# Fitting a nanobody to a DUF3572 domain-containing protein

The target is a DUF3572 domain-containing protein from Rhodospirillales, a bacterial order; the sequence used here may be just one domain of it. The binder is a nanobody, a single antibody domain that reaches its target mainly through three loops, CDR1, CDR2 and CDR3. Every structure and every verdict below comes from computation, not from an experiment, and any of them could be mistaken.

Target sequence: MGVTAKQGSAPQGGAATQAEIVALRALAWLMSDEDRALRFLTASGCDATSLRRRANDPLLLGSVLDVIMEDEASLIEFSAWADLEPAAAARARRLLPGAWSESQLP

Starting nanobody: QVQLVETGGGLVQAGGSLRLSCATSGFDLEINISGWYRQAPGKERELVASILGEILTDYADSVKGRFTISRDNAKNTISLEMNSLKPDDTAVYYCNIEDLIRGGEQNWGQGTQVTVSS

Modelled complex:
Amino acid sequence: MGVTAKQGSAPQGGAATQAEIVALRALAWLMSDEDRALRFLTASGCDATSLRRRANDPLLLGSVLDVIMEDEASLIEFSAWADLEPAAAARARRLLPGAWSESQLP
Amino acid sequence: QVQLVETGGGLVQAGGSLRLSCATSGFDLEINISGWYRQAPGKERELVASILGEILTDYADSVKGRFTISRDNAKNTISLEMNSLKPDDTAVYYCNIEDLIRGGEQNWGQGTQVTVSS
Repeated sequence: MGVTAKQGSAPQGGAATQAEIVALRALAWLMSDEDRALRFLTASGCDATSLRRRANDPLLLGSVLDVIMEDEASLIEFSAWADLEPAAAARARRLLPGAWSESQLP
Repeated sequence: QVQLVETGGGLVQAGGSLRLSCATSGFDLEINISGWYRQAPGKERELVASILGEILTDYADSVKGRFTISRDNAKNTISLEMNSLKPDDTAVYYCNIEDLIRGGEQNWGQGTQVTVSS
């Protein structure tokens, strides 16, 4: 309960993990197009202010990948843009907190 | 090596306009949060505007509708167009990049003075 706050901004102190980098590229891809950005904000319930303040929050980054993976066309298009195999997004998602679905195993 | 250099500050009458520009090097502006902050004497530095991607912008309430942030990845620049300036806008304005790959590391320019006379 002391200085180690429950969350908000992650106190990483160093370089982002590979999973975080994949998700950050996904966020950049979403924010490069007005329609994609609007769909994400609507689906996630985030507003622009909270998204900016949480852009390096691993919980938010996981939700970015969740949104992309819900739509196969988006997943394929993002993966091509990022020069990644489509399976890379799923691997990154599993390494980020807040894994999607009650049936998902940890 | 990273660099941030602000230009475009100066003295302007109330109601006037200025355009601030920030030349950047060593950054990937697509995956960073770019912004402008300001600090008036005796006050804490405050966010004026920020941008992530092409369209995700955030503005302080006191500048909404008057200021516009933009960036140009090809030219490595971040700009702040300031219209309808008020004396309360007088401050040193700082360009900022939050480097998301480096855990949100903050990178700051040297600042440019904006003075709005009545």

Residues are numbered sequentially along each chain, not by an antibody numbering scheme.

The site is mostly helical. Target residues Leu24, Leu27 and Met31 offer a greasy surface, continued by Ala48, Leu51 and Ala55. Around it lie polar and charged groups, including Glu20, Glu34 and Arg52, and a flexible stretch near Gly14 and Ala16. In the starting model, the binder's CDR2 covers much of the greasy surface with Leu52, Ile55 and Leu56, while Leu100 in CDR3 rests on Leu24 and Ala55.

Each step below makes one or two changes to the running best, the strongest predicted design up to that point.

## E30T

Is the E30T variant predicted to strengthen or weaken binding to the target?

Prediction: neither; binding stays about the same, and the starting design remains the running best.

Glu30 sits in the binder's CDR1, at the rim of the interface, where it only grazes the target's Ala28 and Trp81. Thr30 is smaller and uncharged, and it touches Ala28 just as lightly. With so little contact at stake, a small effect is perhaps unsurprising.

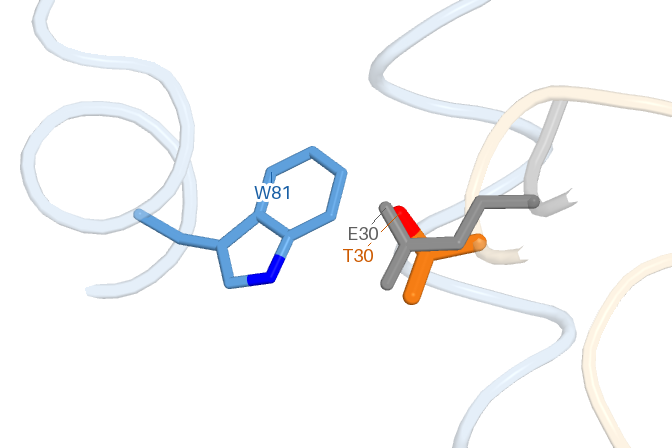
Close-up of E30T, with the old side chain in gray, the new one in orange and the target's Trp81 in blue. Only one of the repeated predictions is pictured each time, with dashes for its possible hydrogen bonds; only those that persist from model to model count as bonds in the text.

## L100Y

Evaluate L100Y: better binder, worse binder, or equivalent?

Prediction: worse binder. The running best keeps Leu100.

Leu100, in the binder's CDR3, packs against the target's Leu24 and Ala55. The model cannot place Tyr100 with confidence, so its contacts are unknown. Tyrosine is bulkier than leucine and carries a polar hydroxyl, and it may suit this small, greasy spot less well.

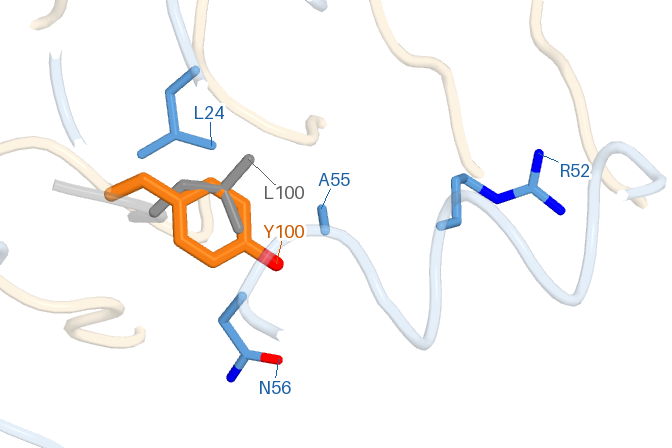
Close-up of L100Y near the target's Leu24, Arg52, Ala55 and Asn56.

## L52F

Is the L52F variant a stronger or weaker binder than the running best?

Prediction: stronger. Phe52 is carried forward in the new running best.

Leu52 is a CDR2 residue lying on the target's Leu27 and Met31. Phe52 keeps both contacts and adds Ala28, while the whole pose shifts and the binder's Ile55 gains contact with Met31. A likely reason is that the larger aromatic ring covers more of this greasy helix.

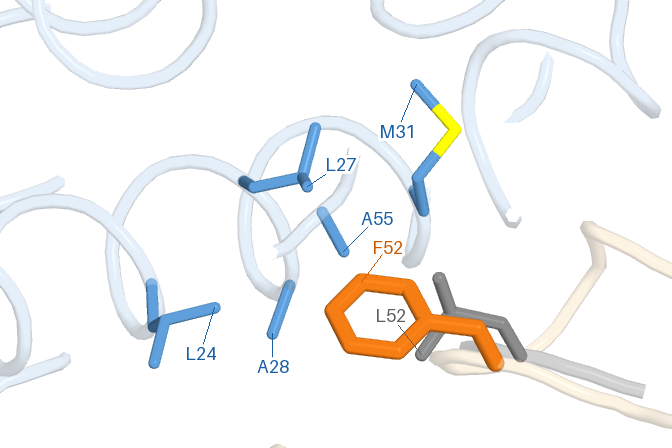
Close-up of L52F with the target's Leu24, Leu27, Ala28, Met31 and Ala55.

## G103D

If you tried G103D in the binder, what outcome for binding would you anticipate?

Prediction: an improvement. Asp103 joins the running best.

Gly103, in CDR3, pairs backbone to backbone with the target's Gly14. Asp103 gives that up and merely brushes Asn56. The pose shifts too: the binder's Leu100 now reaches Asn56, and Ile101 packs on Glu20 and Ile21 but loses its backbone hydrogen bond with Ala16. Asp103's own contacts do not explain the gain; the resettled loop may.

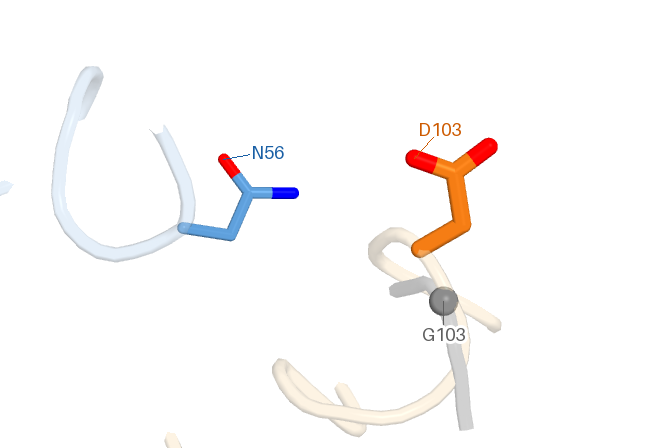
Close-up of G103D by the target's Asn56, with the old binder laid onto the new pose.

## I55V and L100Q

Are I55V and L100Q together predicted to strengthen or weaken binding to the target?

Prediction: to weaken it. Neither change is kept.

In CDR2, Val55 keeps Ile55's backbone hydrogen bond and packing with the target's Met31, but trades contact with Glu34 and Ala37 for Asp33. In CDR3, Gln100 still packs on Leu24 and its side chain bonds to the backbone of Asn56, yet it loses Ala55. Nearby, the binder's Ile101 recovers its backbone bond with Ala16 but leaves Glu20, Ile21 and Leu24. One side chain is shorter and the other more polar, which may cost greasy contact, but this step cannot say which matters more.

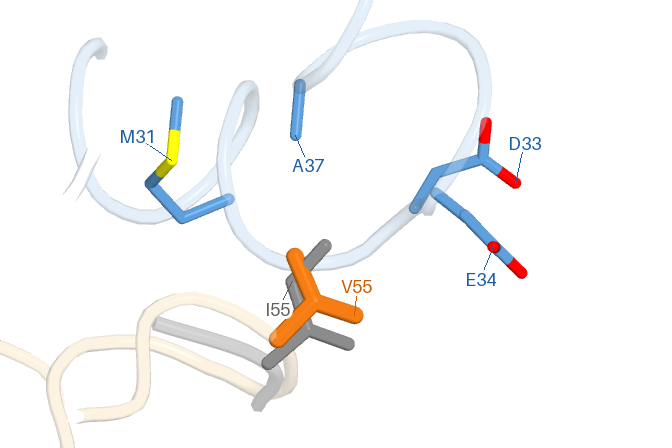
Close-up of I55V with the target's Met31, Asp33, Glu34 and Ala37.

## S50W

Evaluate S50W: better binder, worse binder, or equivalent?

Prediction: better binder. Trp50 enters the running best.

Ser50, at the start of CDR2, hardly meets the target's Arg52. Trp50 packs on both Ala48 and Arg52, and the binder's Glu98 now forms a salt bridge with that same arginine. There are losses as well: Ile55 leaves Glu34, and Ile101 leaves Glu20 and Leu24. The broad aromatic surface of tryptophan probably more than makes up for them.

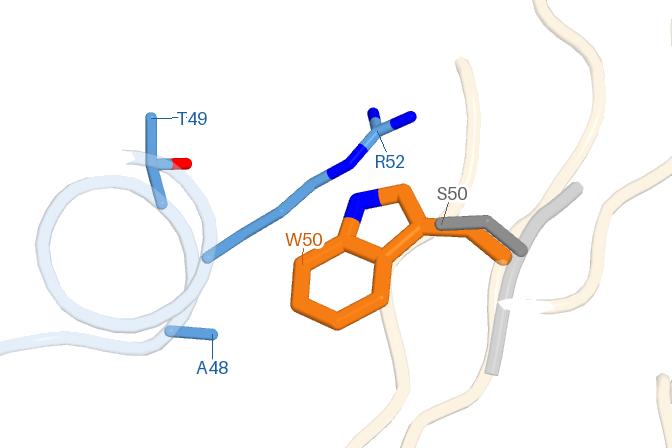
Close-up of S50W with the target's Ala48, Thr49 and Arg52.

## I101F

Is the I101F variant a stronger or weaker binder than the running best?

Prediction: weaker. Ile101 stays.

Ile101, in CDR3, packs on the target's Ile21. Phe101 touches more: Thr17, Glu20, Ile21 and Leu24. The contacts therefore do not explain the decline, and they are a reminder that a longer list of neighbors need not mean a better predicted binder.

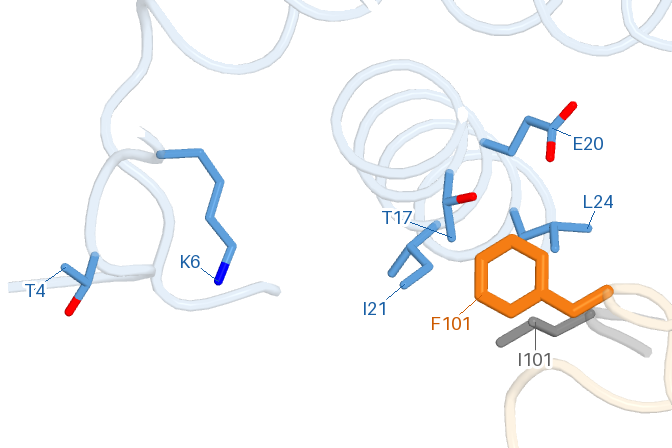
Close-up of I101F with the target's Thr4, Lys6, Thr17, Glu20, Ile21 and Leu24.

## R102W

If you tried R102W in the binder, what outcome for binding would you anticipate?

Prediction: essentially no change. The running best keeps Arg102.

Arg102, in CDR3, has no steady contact with the target. Trp102 finds some, packing on Pro11 and Ala15 in the target's flexible stretch. That new contact brings no predicted benefit, possibly because it lies on a loose part of the target.

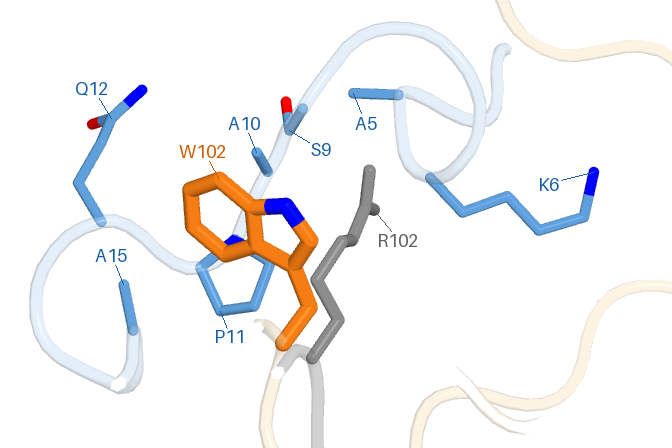
Close-up of R102W with the target's Ala5, Lys6, Ser9, Ala10, Pro11, Gln12 and Ala15.

## W50S and F52L

Are W50S and F52L together predicted to strengthen or weaken binding to the target?

Prediction: to weaken it, by a large margin. Trp50 and Phe52 both stay.

This step returns two CDR2 positions to their starting residues. Ser50 swaps Trp50's packing on the target's Ala48 and Arg52 for a hydrogen bond to Arg52, and Leu52 loses Phe52's contact with Ala28. The pose shifts, breaking the salt bridge between the binder's Glu98 and Arg52, although the binder's Asp58 forms one there instead. Losing two aromatic surfaces at once is a plausible cause, with the share of each unknown.

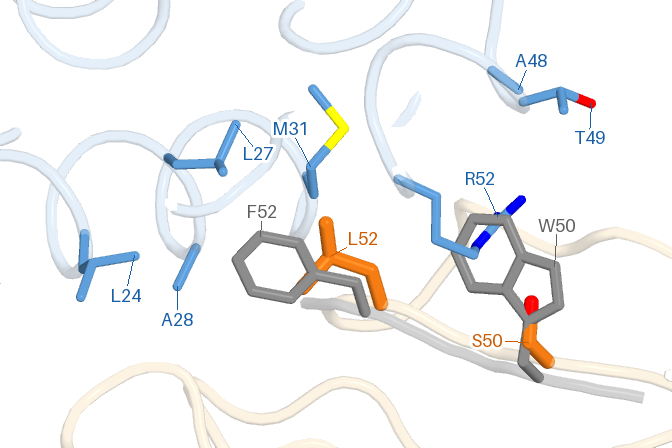
Close-up of W50S and F52L with the target's Leu24, Leu27, Ala28, Met31, Ala48, Thr49 and Arg52.

## G53A and E54G

Evaluate G53A with E54G: better binder, worse binder, or equivalent?

Prediction: worse binder. The running best is unchanged.

Both residues sit in CDR2. Ala53 packs on the target's Ala28 and Met31, which Gly53 only skims. Glu54, however, pairs backbone to backbone with Met31 and packs on Ser32, and Gly54 keeps no steady contact at all. The loss at position 54 may outweigh the gain at 53, though the two were not tested apart.

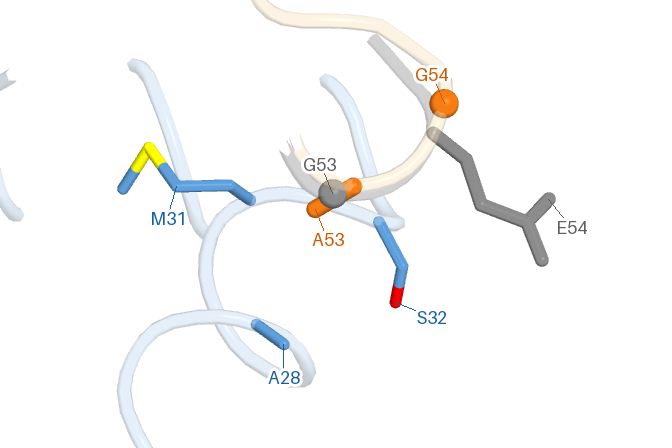
Close-up of G53A and E54G with the target's Ala28, Met31 and Ser32.

## L100D

Is the L100D variant a stronger or weaker binder than the running best?

Prediction: much weaker. Leu100 remains.

Leu100 packs on the target's Leu24 and Ala55. Asp100 leaves both and only skims Gly14 and Ala15, while the pose shifts around it. The binder's Ile101 picks up Leu24 and a backbone hydrogen bond to Asn56, without rescuing the prediction. A negative charge is probably a poor replacement for a greasy side chain here.

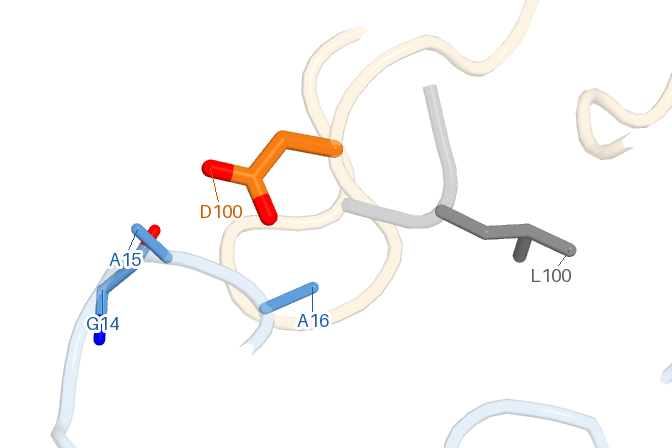
Close-up of L100D with the target's Gly14, Ala15 and Ala16, the old binder laid onto the new pose.

## R102Y

If you tried R102Y in the binder, what outcome for binding would you anticipate?

Prediction: essentially no change. Arg102 is retained in the running best.

Tyr102 packs on the target's Pro11 and Ala15, where Arg102 has no steady contact. These are the same two neighbors Trp102 found, with the same flat result, so aromatic contact at this spot appears to add little.

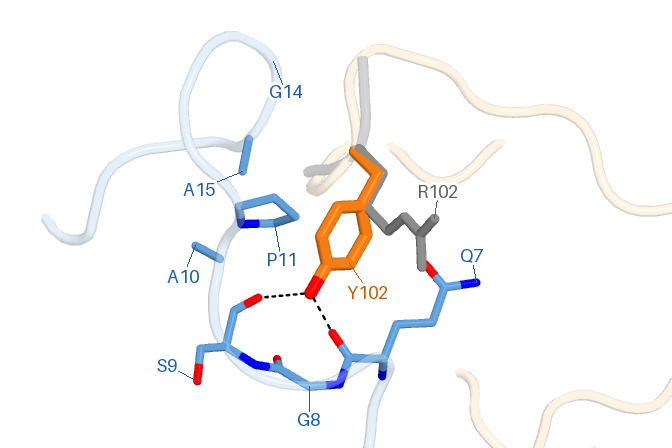
Close-up of R102Y with the target's Gln7, Gly8, Ser9, Ala10, Pro11, Gly14 and Ala15.

## D103L and G104L

Are D103L and G104L together predicted to strengthen or weaken binding to the target?

Prediction: to weaken it. Asp103 and Gly104 stay.

In CDR3, Asp103 and Gly104 both lightly touch the target's Asn56. Leu103 packs on that asparagine, while Leu104 drifts to a faint contact with Met1, and the pose shifts. Two greasy side chains may gain little beside a polar asparagine, but the step does not separate them.

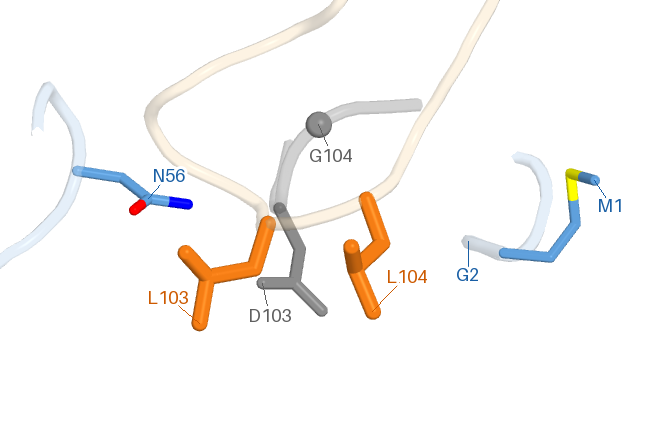
Close-up of D103L and G104L with the target's Met1, Gly2 and Asn56.

## W50F and D99T

Evaluate W50F with D99T: better binder, worse binder, or equivalent?

Prediction: equivalent. The running best keeps Trp50 and Asp99.

Phe50 packs on the target's Ala48 and Arg52, as Trp50 does, and adds Thr49. In CDR3, neither Asp99 nor Thr99 has steady contact with the target. It seems that either aromatic ring can serve at position 50, although the accompanying change leaves some doubt.

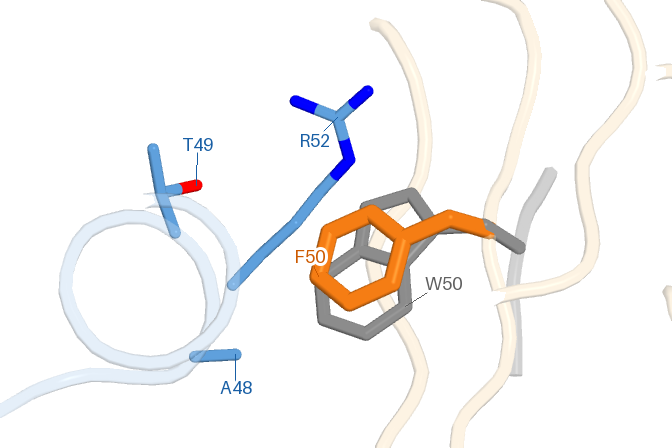
Close-up of W50F with the target's Ala48, Thr49 and Arg52.

## D58E and D103R

Is the variant with D58E and D103R a stronger or weaker binder than the running best?

Prediction: stronger. Both changes are carried forward.

In CDR2, Asp58 barely reaches the target's Thr49, whereas the longer Glu58 hydrogen-bonds to it. In CDR3, Asp103 only brushes Asn56, whereas Arg103 forms a salt bridge with Glu20. The backbones of the binder's Glu54 and Leu100 also gain hydrogen bonds, to Ser32 and Asn56. Opposite charges attract, so Arg103 plausibly helps, but the credit cannot be divided between the two changes.

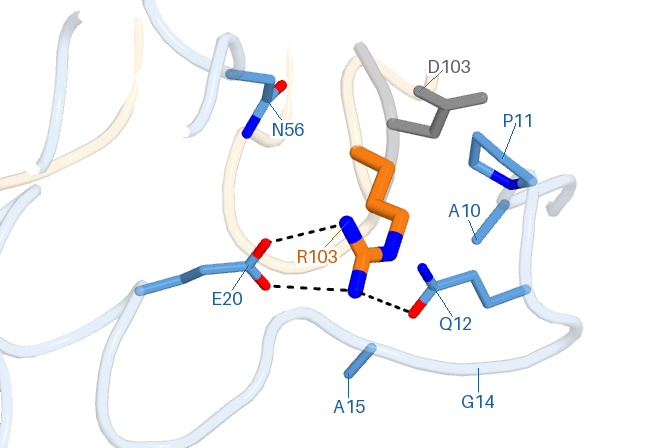
Close-up of D103R with the target's Ala10, Pro11, Gln12, Gly14, Ala15, Glu20 and Asn56, the old binder laid onto the new pose.

## G53Y and L100V

If you tried G53Y and L100V together in the binder, what outcome for binding would you anticipate?

Prediction: a steep decline. Gly53 and Leu100 stay.

Tyr53 makes plenty of contact, packing on the target's Leu27, Ala28 and Met31 and bonding through its side chain to the backbone of Leu24. But the binder's Phe52 loses those same three packing partners and turns up against Arg52 and Ala55. Val100 still packs on Leu24 and Ala55, without Leu100's backbone bond to Asn56. The bulky tyrosine may be displacing Phe52, though the shorter Val100 could also contribute.

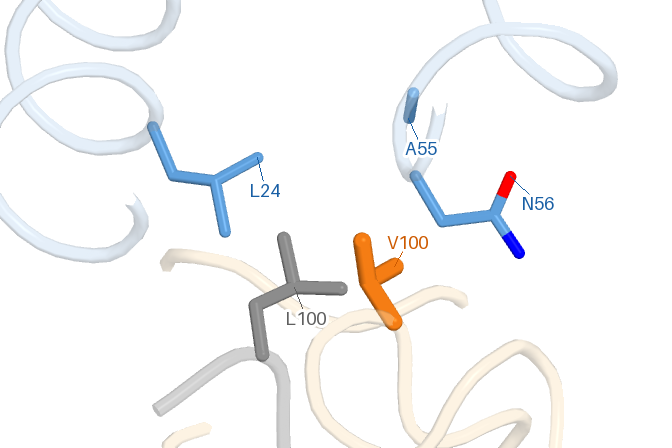
Close-up of L100V with the target's Leu24, Ala55 and Asn56.

## E30V and L56A

Are E30V and L56A together predicted to strengthen or weaken binding to the target?

Prediction: to weaken it. The running best keeps Glu30 and Leu56.

In the current model, Glu30 forms a salt bridge with the target's Arg25 and packs on Trp81; Val30 retains only the packing. In CDR2, Leu56 packs on Met31, Ala48 and Leu51, and the small Ala56 holds on to Met31 alone. A lost charge pair and a lost greasy contact could each contribute.

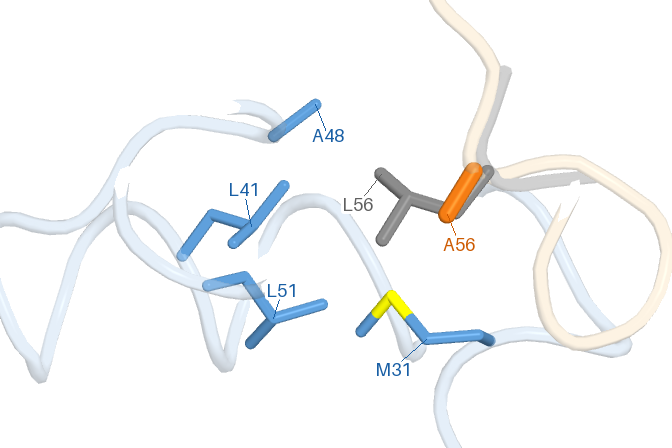
Close-up of L56A with the target's Met31, Leu41, Ala48 and Leu51.

## L56F

Evaluate L56F: better binder, worse binder, or equivalent?

Prediction: a far worse binder. Leu56 stays.

Phe56 keeps all of Leu56's contacts and adds the target's Leu41. Elsewhere, the binder's Ile55 loses Met31 and Ala37, and Leu100 loses its backbone bond to Asn56. The larger ring may be too big for this spot and disturb its neighbors.

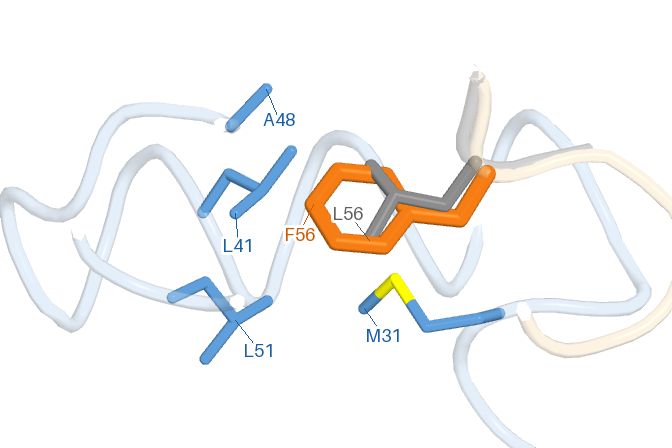
Close-up of L56F with the target's Met31, Leu41, Ala48 and Leu51.

## R103K

Is the R103K variant a stronger or weaker binder than the running best?

Prediction: neither, about on par with it. Arg103 is kept.

Lys103 preserves the salt bridge with the target's Glu20, packs on Gly14 and adds a backbone hydrogen bond to Asn56. Since both side chains are positively charged, the shared salt bridge may explain why they look interchangeable.

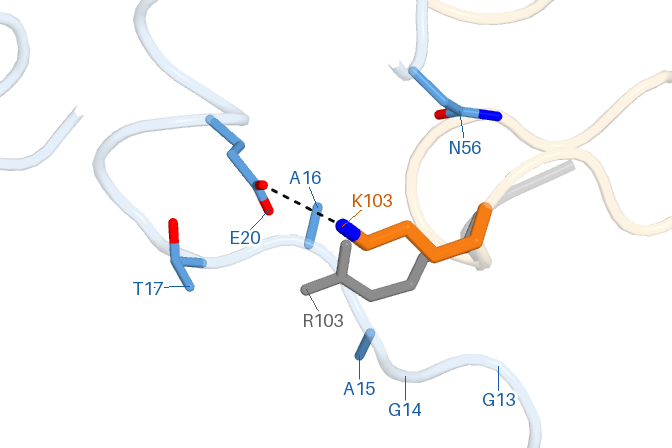
Close-up of R103K with the target's Gly13, Gly14, Ala15, Ala16, Thr17, Glu20 and Asn56.

## The final design

The last running best, and the best design overall, carries S50W, L52F, D58E and G103R relative to the start. It is predicted to bind far better than the starting nanobody.

Final nanobody: QVQLVETGGGLVQAGGSLRLSCATSGFDLEINISGWYRQAPGKERELVAWIFGEILTEYADSVKGRFTISRDNAKNTISLEMNSLKPDDTAVYYCNIEDLIRRGEQNWGQGTQVTVSS

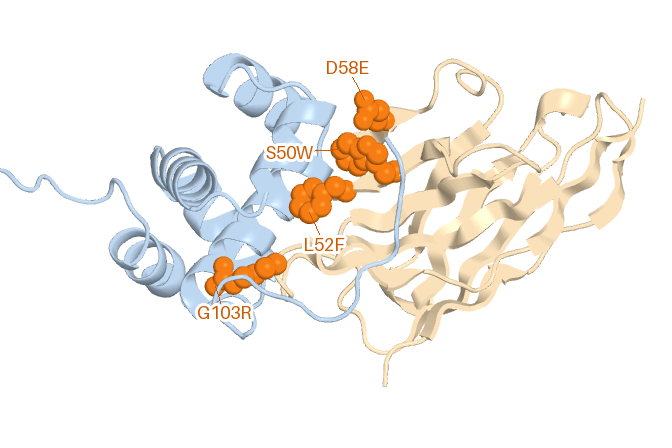
The whole final complex, with the target in pale blue, the binder in pale orange and the side chains that differ from the start as orange spheres.

## What this target wants from a binder

The predictions favor a greasy center with charged partners around it. At position 52, phenylalanine looks better than leucine against the target's Leu27, Ala28 and Met31. At position 50, an aromatic residue suits Ala48 and Arg52: tryptophan beats serine, and phenylalanine seems to match it.

Leucine is favored at positions 56 and 100. At 56, phenylalanine does much worse, and alanine belongs to a weaker pair. At 100, tyrosine and aspartate both do worse alone, while glutamine and valine appear only in weaker pairs. Isoleucine is the safer choice at 101, and probably at 55, where valine was tried only alongside another change.

Around the edge, charge should complement the target. A positive residue at 103 can meet Glu20, with arginine and lysine about equal. Glu98 can pair with Arg52 and Glu30 with Arg25, though neither pairing was tested in isolation. Glu58 may help through Thr49, but it arrived together with Arg103.

What to avoid is polarity or charge at position 100, and extra bulk at 56 or 101. Caution is also sensible at 53 and 54, where every change tried belonged to a weaker pair. Position 102 matters little in these predictions: new aromatic contacts there left binding about the same. Across the site, contacts that preserve the arrangement of their neighbors look more useful than contacts that are simply more numerous.